# Designing a minibinder for a peptidase C39 domain-containing protein

The target is a peptidase C39 domain-containing protein from Bacteria candidate phyla.

Target sequence: MPFTESSMTPAKSSLRVPFFRQRTEYTCGPRALQMVLAYYGTRVTISALLKICKAKKSTGTERKHLIAAASSFGYRVHAKNDSNISAVCSYVARGIPVIVNYRHISSEGHYAVVVGCTRTDLILNDPWYGAGWRISKQDFLKRWYGYHVNKHTRWMMAVYT

Starting binder sequence: MEKIKEILEEISFTPLDLAGTVKPMKKIVEAMEKNIGTEEYKYLKKALEHNAEQYIEYLKLLKEQLDELIKEIKKEQ

Folding the sequences together gives this model.
Amino acid sequence: MPFTESSMTPAKSSLRVPFFRQRTEYTCGPRALQMVLAYYGTRVTISALLKICKAKKSTGTERKHLIAAASSFGYRVHAKNDSNISAVCSYVARGIPVIVNYRHISSEGHYAVVVGCTRTDLILNDPWYGAGWRISKQDFLKRWYGYHVNKHTRWMMAVYT
Amino acid sequence: MEKIKEILEEISFTPLDLAGTVKPMKKIVEAMEKNIGTEEYKYLKKALEHNAEQYIEYLKLLKEQLDELIKEIKKEQ
Repeated sequence: MPFTESSMTPAKSSLRVPFFRQRTEYTCGPRALQMVLAYYGTRVTISALLKICKAKKSTGTERKHLIAAASSFGYRVHAKNDSNISAVCSYVARGIPVIVNYRHISSEGHYAVVVGCTRTDLILNDPWYGAGWRISKQDFLKRWYGYHVNKHTRWMMAVYT
Repeated sequence: MEKIKEILEEISFTPLDLAGTVKPMKKIVEAMEKNIGTEEYKYLKKALEHNAEQYIEYLKLLKEQLDELIKEIKKEQ
């Protein structure tokens, strides 16, 4: 069931995306997808998603495999490099959570789900930091790349019906 | 009886998530120690506070699960 975020922020800026914490260092991608699938009513175990996403302990989950996994459940996927905060927040305003990949203490290419936007912040369901992780747009932009700053910059993946 | 079984299944996962918040906090502290006096330290401090708040939220969830379990058990009489 979606979790309603309480509070001082406008209700429209946060989506009720179920949260699943990663329990291993390499599973952030499958967990991010699991949260998005659950938001749309598709319940899949983490063990099944690890297989479907072809997740590996050494390298985690490749972006192409995450895209293919979401498509295999019948969802439309729009994924790209060189996105921007406005585009991501536009999806979120339309009720579409967005998977992003960013540089993180736990991984040079960490997956998380953008579930809300305020004037100054993104709100993430981050499989490692936890539900409702609030990061300034400035701090996120500094970290919005995976592994190589010039190759996988500002990646996003919108999953929708 | 089905509700009780569902609650017990959910409870079996909540302690794993509780334990799963401590290791990240230890890693964040290690990173903070390497970044004293920098903007990265301030960022990491926010992450540490957030993780500590997540620990509290799991404790609240576990409490709610146990309260519901007790209520469902009492309905069996």

All structures and binding effects here are computed, and none has been tested experimentally.

## The target's Trp128 to Trp133 stretch

Pro24Gln is worth a look, because it is predicted to impair binding severely relative to the starting design, our template. In the binder's first helix, Pro24 rests against the target's Trp128. The mutant has no reliable docked structure, so contacts cannot explain the loss.

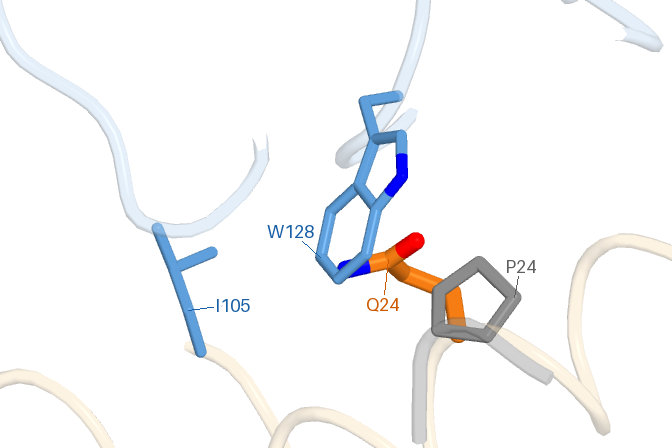
Pro24Gln laid onto the template's pose near target Ile105 and Trp128, with the old side chain gray, the new one orange and target residues blue. Dashes in these pictures mark polar contacts in a single prediction; the text follows the consensus of the predictions, so the two can differ.

Computationally, the binder carrying Asp17Ser + Glu40Phe + Gln54Tyr binds far less favorably than the template. Asp17 and Glu40 normally form salt bridges with target Arg23 and Arg143, while Gln54 hydrogen-bonds to the backbone of target Ala131. Removing both negative charges may be costly, but the mutant's placement is too uncertain to tell.

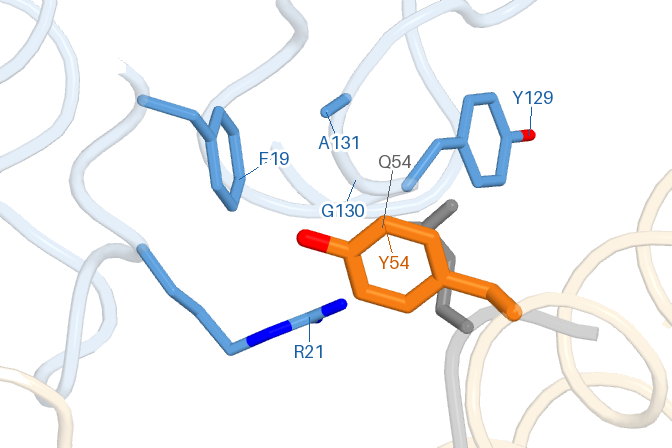
Gln54Tyr laid onto the template's pose, with target Arg21, Tyr129, Gly130 and Ala131.

So, Ala47Phe + His50Trp versus the template: the mutant is predicted to bind much more weakly. Both original residues, in the second helix, lie against target Tyr129 and Trp133, and His50 also hydrogen-bonds to the backbone of target Ala131. Two larger rings might crowd this surface, though no dependable pose confirms that.

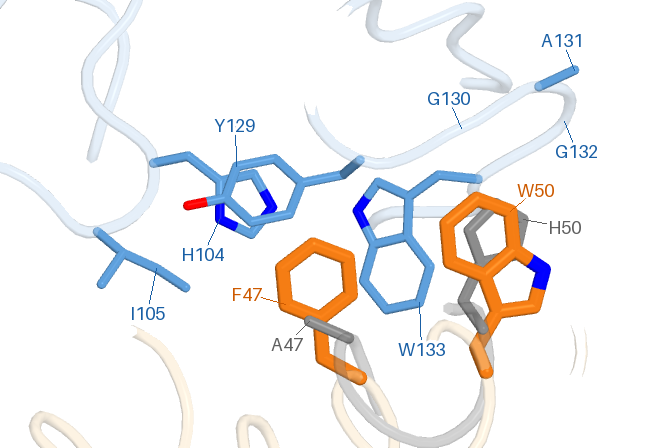
Ala47Phe + His50Trp beside target Tyr129, Ala131, Gly132 and Trp133.

## Around the target's arginines

What Leu16Lys + Asp17Ser does to predicted binding is weaken it. In the template, Leu16 leans on target Arg23 while Asp17 pairs with its charge. Lys16 only grazes that arginine, and Ser17 hydrogen-bonds to target Glu5 instead. Contacts appear near the target's N-terminus, but binder Thr21 and Tyr58 lose hold of target Arg21, apparently a poor trade.

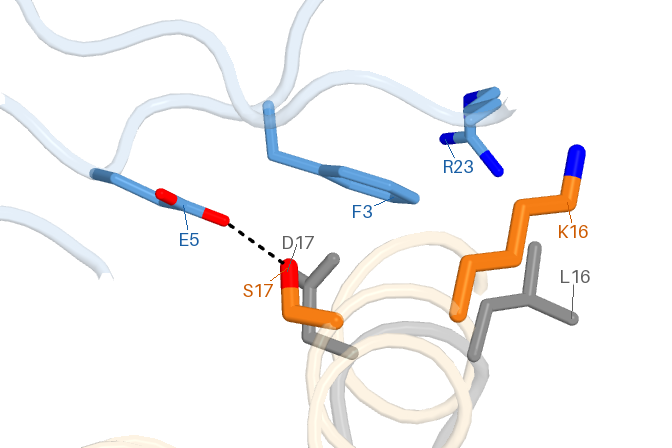
Leu16Lys + Asp17Ser near target Phe3, Glu5 and Arg23, with the template laid onto the mutant's pose.

Introduced into this binder, Thr21Asn is a predicted setback. Thr21, in the first helix, sits against target Arg21, whereas Asn21 finds no lasting partner. Threonine's branched shape may suit the arginine better, and a new contact between binder Ile28 and target Ile105 does not compensate.

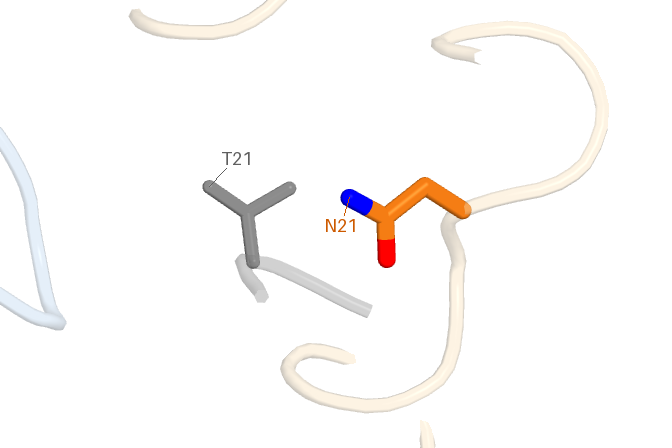
Thr21Asn with the template laid onto the mutant's pose and no target residue close enough to draw.

Our note on Tyr43His: it seems to hurt modeled binding. From the second helix, Tyr43 covers target Trp133, Ile135, Asp139 and Arg143. Histidine adds a hydrogen bond to Arg143 but no longer reaches Ile135 or Asp139. The larger ring's coverage appears to be worth more than that bond.

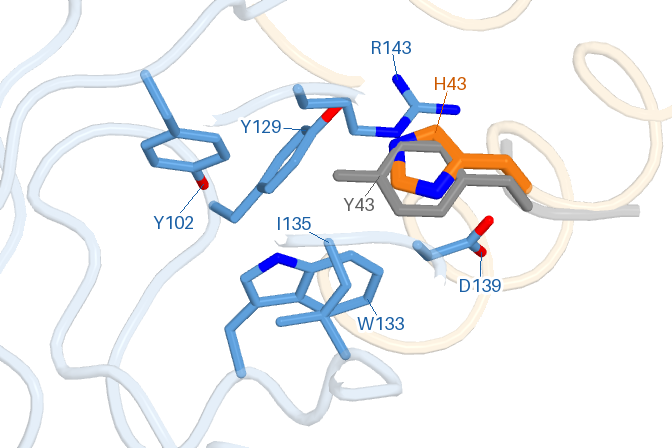
Tyr43His among target Trp133, Ile135, Asp139 and Arg143.

Gly20Ala is worth a look, because it is predicted to improve binding. Gly20 scarcely reaches target Arg21, while alanine's methyl group nestles against both Arg21 and Arg23. Arginine has a hydrocarbon stem that can accept such nonpolar contact, and alanine also favors a helix more than glycine does. This mutant becomes the template.

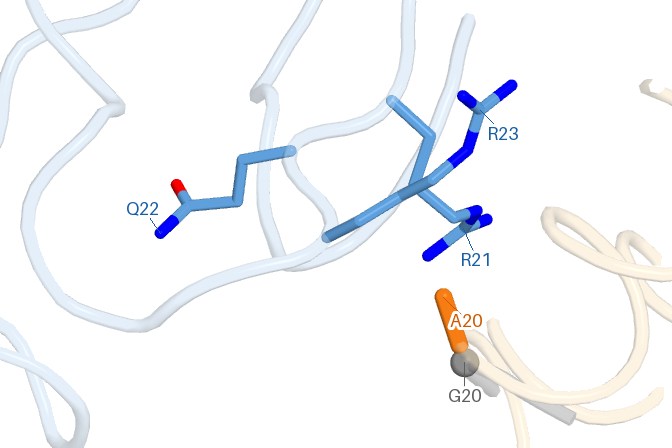
Gly20Ala beside target Arg21, Gln22 and Arg23.

## The target's aromatic surface

Computationally, Ile28Tyr + His50Gln + Gln65Ser compares very unfavorably with the template. Binder Ile28 touches target Trp128 and Tyr129, His50 engages target Ala131 and Trp133, and Gln65 only brushes target Ser6. The first two, being more involved, are the likelier sources of trouble, but the mutant yields no trustworthy pose.

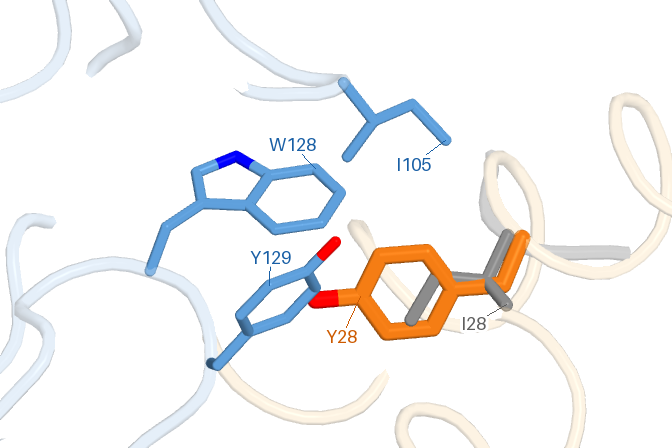
Ile28Tyr laid onto the template's pose, with target Ile105, Trp128 and Tyr129.

So, Asp17Trp + Ile28Leu + Asn51Leu versus the template: predicted binding is far weaker. Leu28 keeps the contacts with target Trp128 and Tyr129 and adds Ile105. Leu51 still touches Tyr129, but its side chain cannot make asparagine's hydrogen bond to that residue's backbone. Trp17 exchanges the salt bridge with target Arg23 for contact with Phe3, and binder Leu16 and Ala20 also lose their arginine contacts. These losses plausibly outweigh the added nonpolar contact.

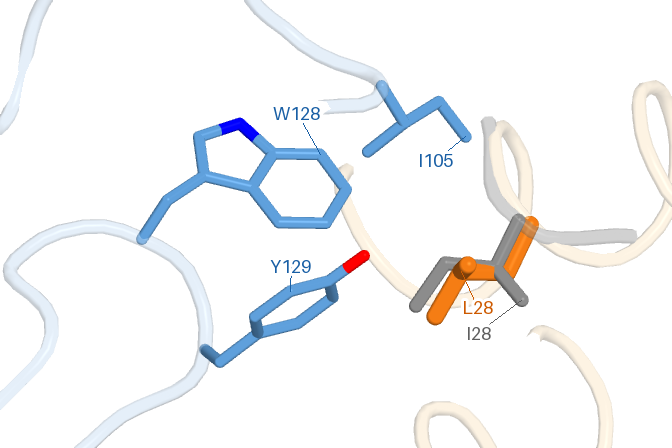
Ile28Leu against target Ile105, Trp128 and Tyr129.

What Phe13Met + Pro24Leu + Asn51Phe does to modeled binding is weaken it greatly. In the template, these positions meet target Thr4 and Glu5, Trp128, and Tyr129, respectively. The mutant cannot be placed with confidence, so the cause is unresolved, although it again removes the polar side chain at binder position 51.

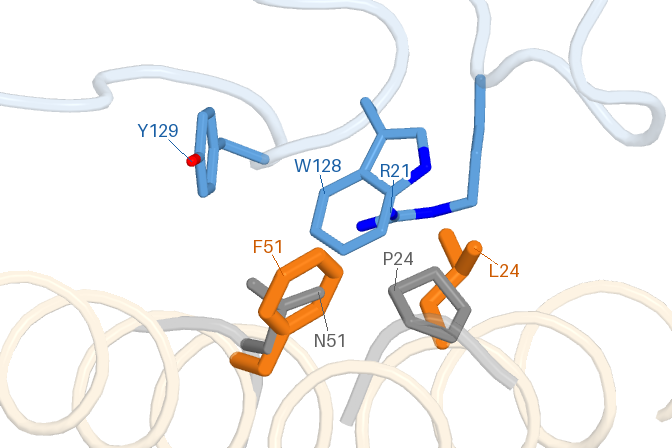
Pro24Leu + Asn51Phe with target Arg21, Trp128 and Tyr129.

Introduced into this binder, Glu9Val + Pro24Val + Ala47Ile is predicted to be roughly neutral. Val24 retains the contact with target Trp128, and Ile47 those with Tyr129 and Trp133, suggesting room for moderately sized nonpolar groups. Val9 loses touch with target Thr4, and other contacts lapse, including binder Lys23's salt bridge with target Glu25. The template stays.

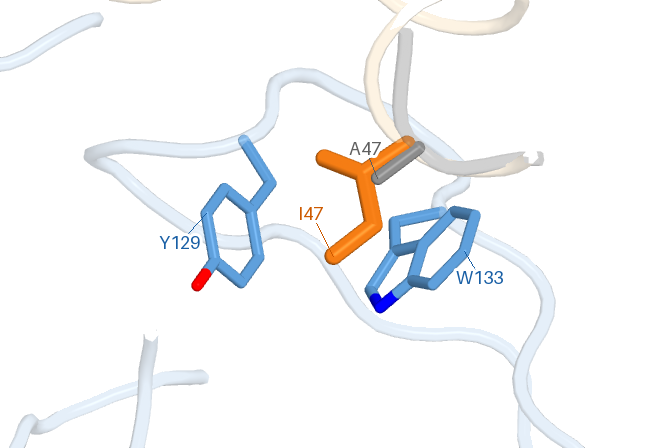
Ala47Ile against target Tyr129 and Trp133.

## The target's Arg21 to Glu25 loop

Our note on Leu16Glu + Lys63Glu: it seems to hurt predicted binding. Glu16 keeps leucine's contact with target Arg23 and adds a salt bridge, while position 63 stays clear of the target. Binder Lys23, however, loses its bridge to target Glu25. An exposed ion pair competes with water, so adding one need not pay.

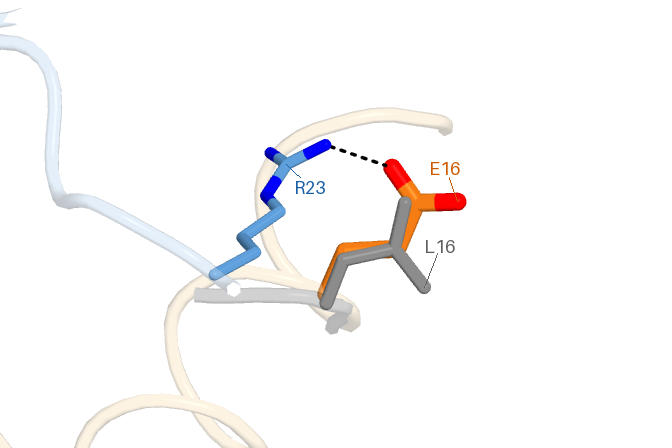
Leu16Glu beside target Arg23.

Leu16Arg + Lys27Asp is worth a look, because it is expected to impair binding. Arg16 brings positive charge close to target Arg23. Lys27 had paired with target Glu25 and rested on Trp128, whereas Asp27 gives up both and sets negative charge beside Glu25. Repulsion at either site is a reasonable explanation.

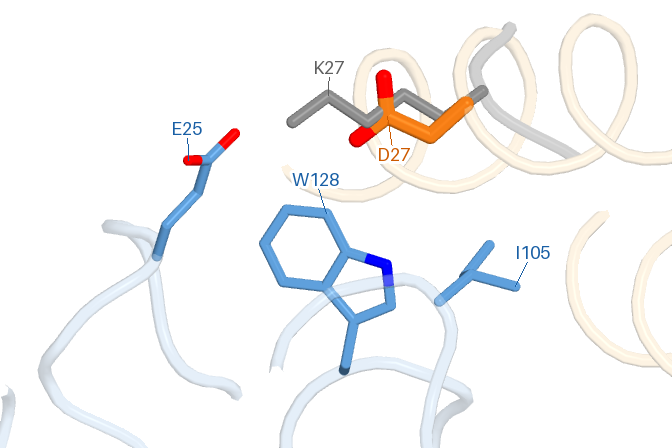
Lys27Asp near target Glu25, Ile105 and Trp128.

## Across both binder helices

Computationally, Leu16Lys + Ala20Phe + Tyr43His binds less favorably than the template. Lys16 stays against target Arg23, and Phe20 extends alanine's reach to target Gln22, Thr24 and Trp128. His43 again hydrogen-bonds to target Arg143 while losing Ile135 and Asp139. Since Tyr43His was unfavorable alone, we cannot judge Phe20 from this mutant.

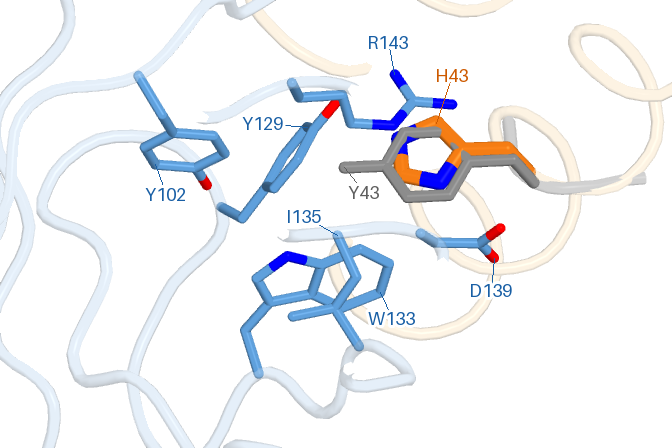
Tyr43His with target Trp133, Ile135, Asp139 and Arg143.

So, Ala31Pro + Ala47Pro + Glu57Thr versus the template: the mutant is predicted to bind far more weakly. Positions 31 and 57 lose their respective contacts with target Ile105 and Met8, though Pro47 still meets Tyr129 and Trp133. Binder Tyr58 also releases target Arg21. Proline lacks a backbone NH for helical hydrogen bonding, so adding one to each helix may distort the binding face.

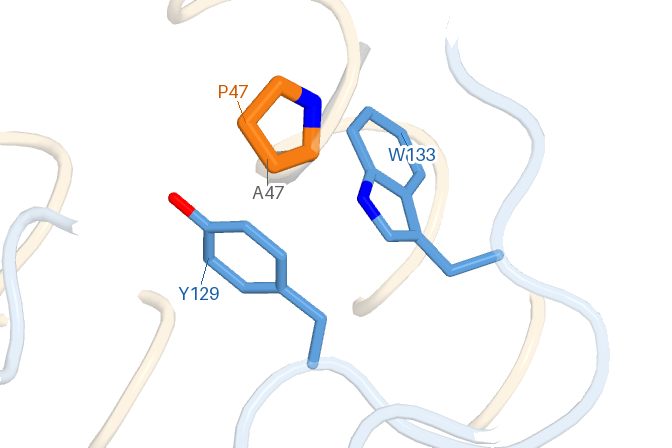
Ala47Pro beside target Tyr129 and Trp133.

## Between the target's Arg21 and Trp128

What Phe13Asn + Pro24Ala + Asn51Gln does to predicted binding is strengthen it. Asn13 replaces phenylalanine's contacts at target Thr4 and Glu5 with a hydrogen bond to the Thr4 backbone, and its own backbone bonds to target Arg23. Ala24 keeps the contact with target Trp128 and may relax the helix. Gln51, one carbon longer than asparagine, still touches target Tyr129 but trades the bond to its backbone for bonds to Arg21 and the Trp128 backbone.

Linking those two target loops is an appealing explanation, but no mutation is isolated here. All three enter the template, despite some lost contacts, including binder Ile28's with target Tyr129.

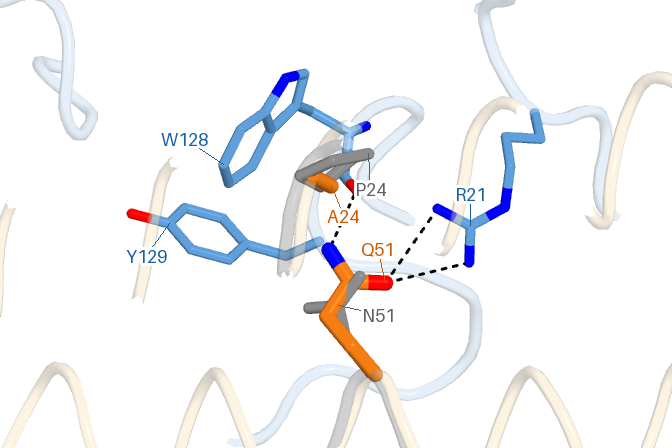
Pro24Ala + Asn51Gln with target Arg21, Trp128 and Tyr129.

Introduced into this binder, Pro15Leu + Ala24Gln is a predicted improvement, and both mutations are kept. Gln24 preserves alanine's contact with target Trp128 and adds hydrogen bonds to Arg21 and the Gln22 backbone. Binder Ile28 regains target Tyr129, while Ala20 loses Arg21. Neither residue at position 15 has a steady target contact, so any benefit there is probably indirect, perhaps through the first helix.

Glutamine at position 24 fared very badly in the starting design. Its value evidently depends on the surrounding sequence, though we cannot say which other mutation matters.

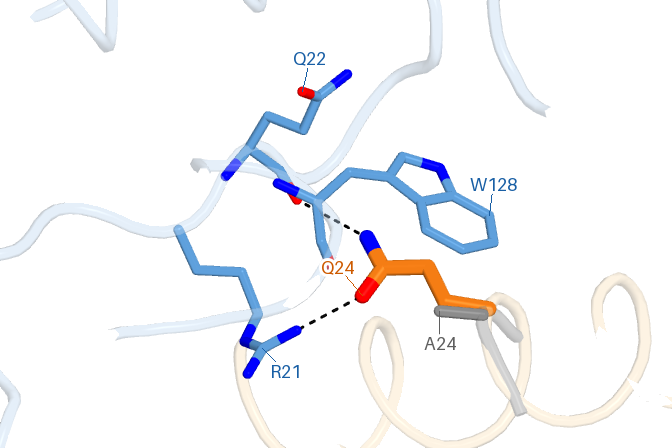
Ala24Gln with target Arg21, Gln22 and Trp128.

## The whole interface

The best design carries Phe13Asn + Pro15Leu + Gly20Ala + Pro24Gln + Asn51Gln. It has a confidently modeled interface and is predicted to bind far better than the starting design.

Final binder sequence: MEKIKEILEEISNTLLDLAATVKQMKKIVEAMEKNIGTEEYKYLKKALEHQAEQYIEYLKLLKEQLDELIKEIKKEQ

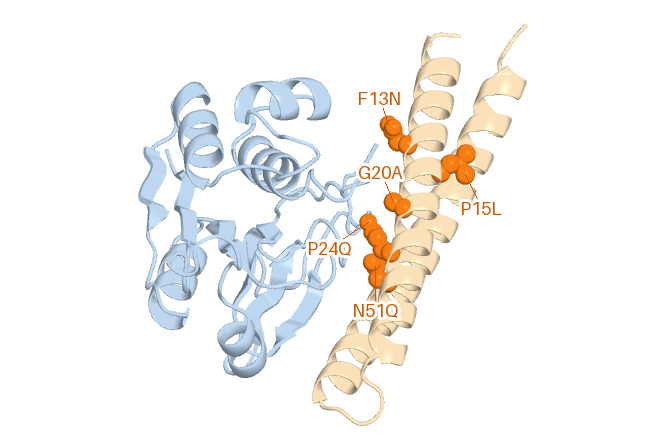
The final complex, with the target pale blue, the binder pale orange and side chains that differ from the start as orange spheres.

The predictions favor a binder that surrounds target Arg21 with neutral hydrogen-bonding groups, here Thr21, Gln24, Gln51 and Tyr58. Target Arg23 suits the binder's acidic Asp17, flanked by nonpolar Leu16 and small Ala20, with a backbone bond from position 13. Binder Lys27 and Glu40 supply opposite charges for target Glu25 and Arg143.

On the target's aromatic surface, the models favor aliphatic side chains at binder positions 28 and 47 and a broad tyrosine ring at 43. Binder His50, Gln51 and Gln54 provide polar partners for the backbone of the target's Trp128 to Ala131 loop.

The clearest changes to avoid are Thr21Asn and Tyr43His, each unfavorable alone, as is Gln24 without the accompanying mutations. Combined mutants also argue, less directly, against charges at binder position 16, losing Asp17, an acid at 27, nonpolar residues at 51, bulky rings at 47 and 50 together, and new prolines within the helices.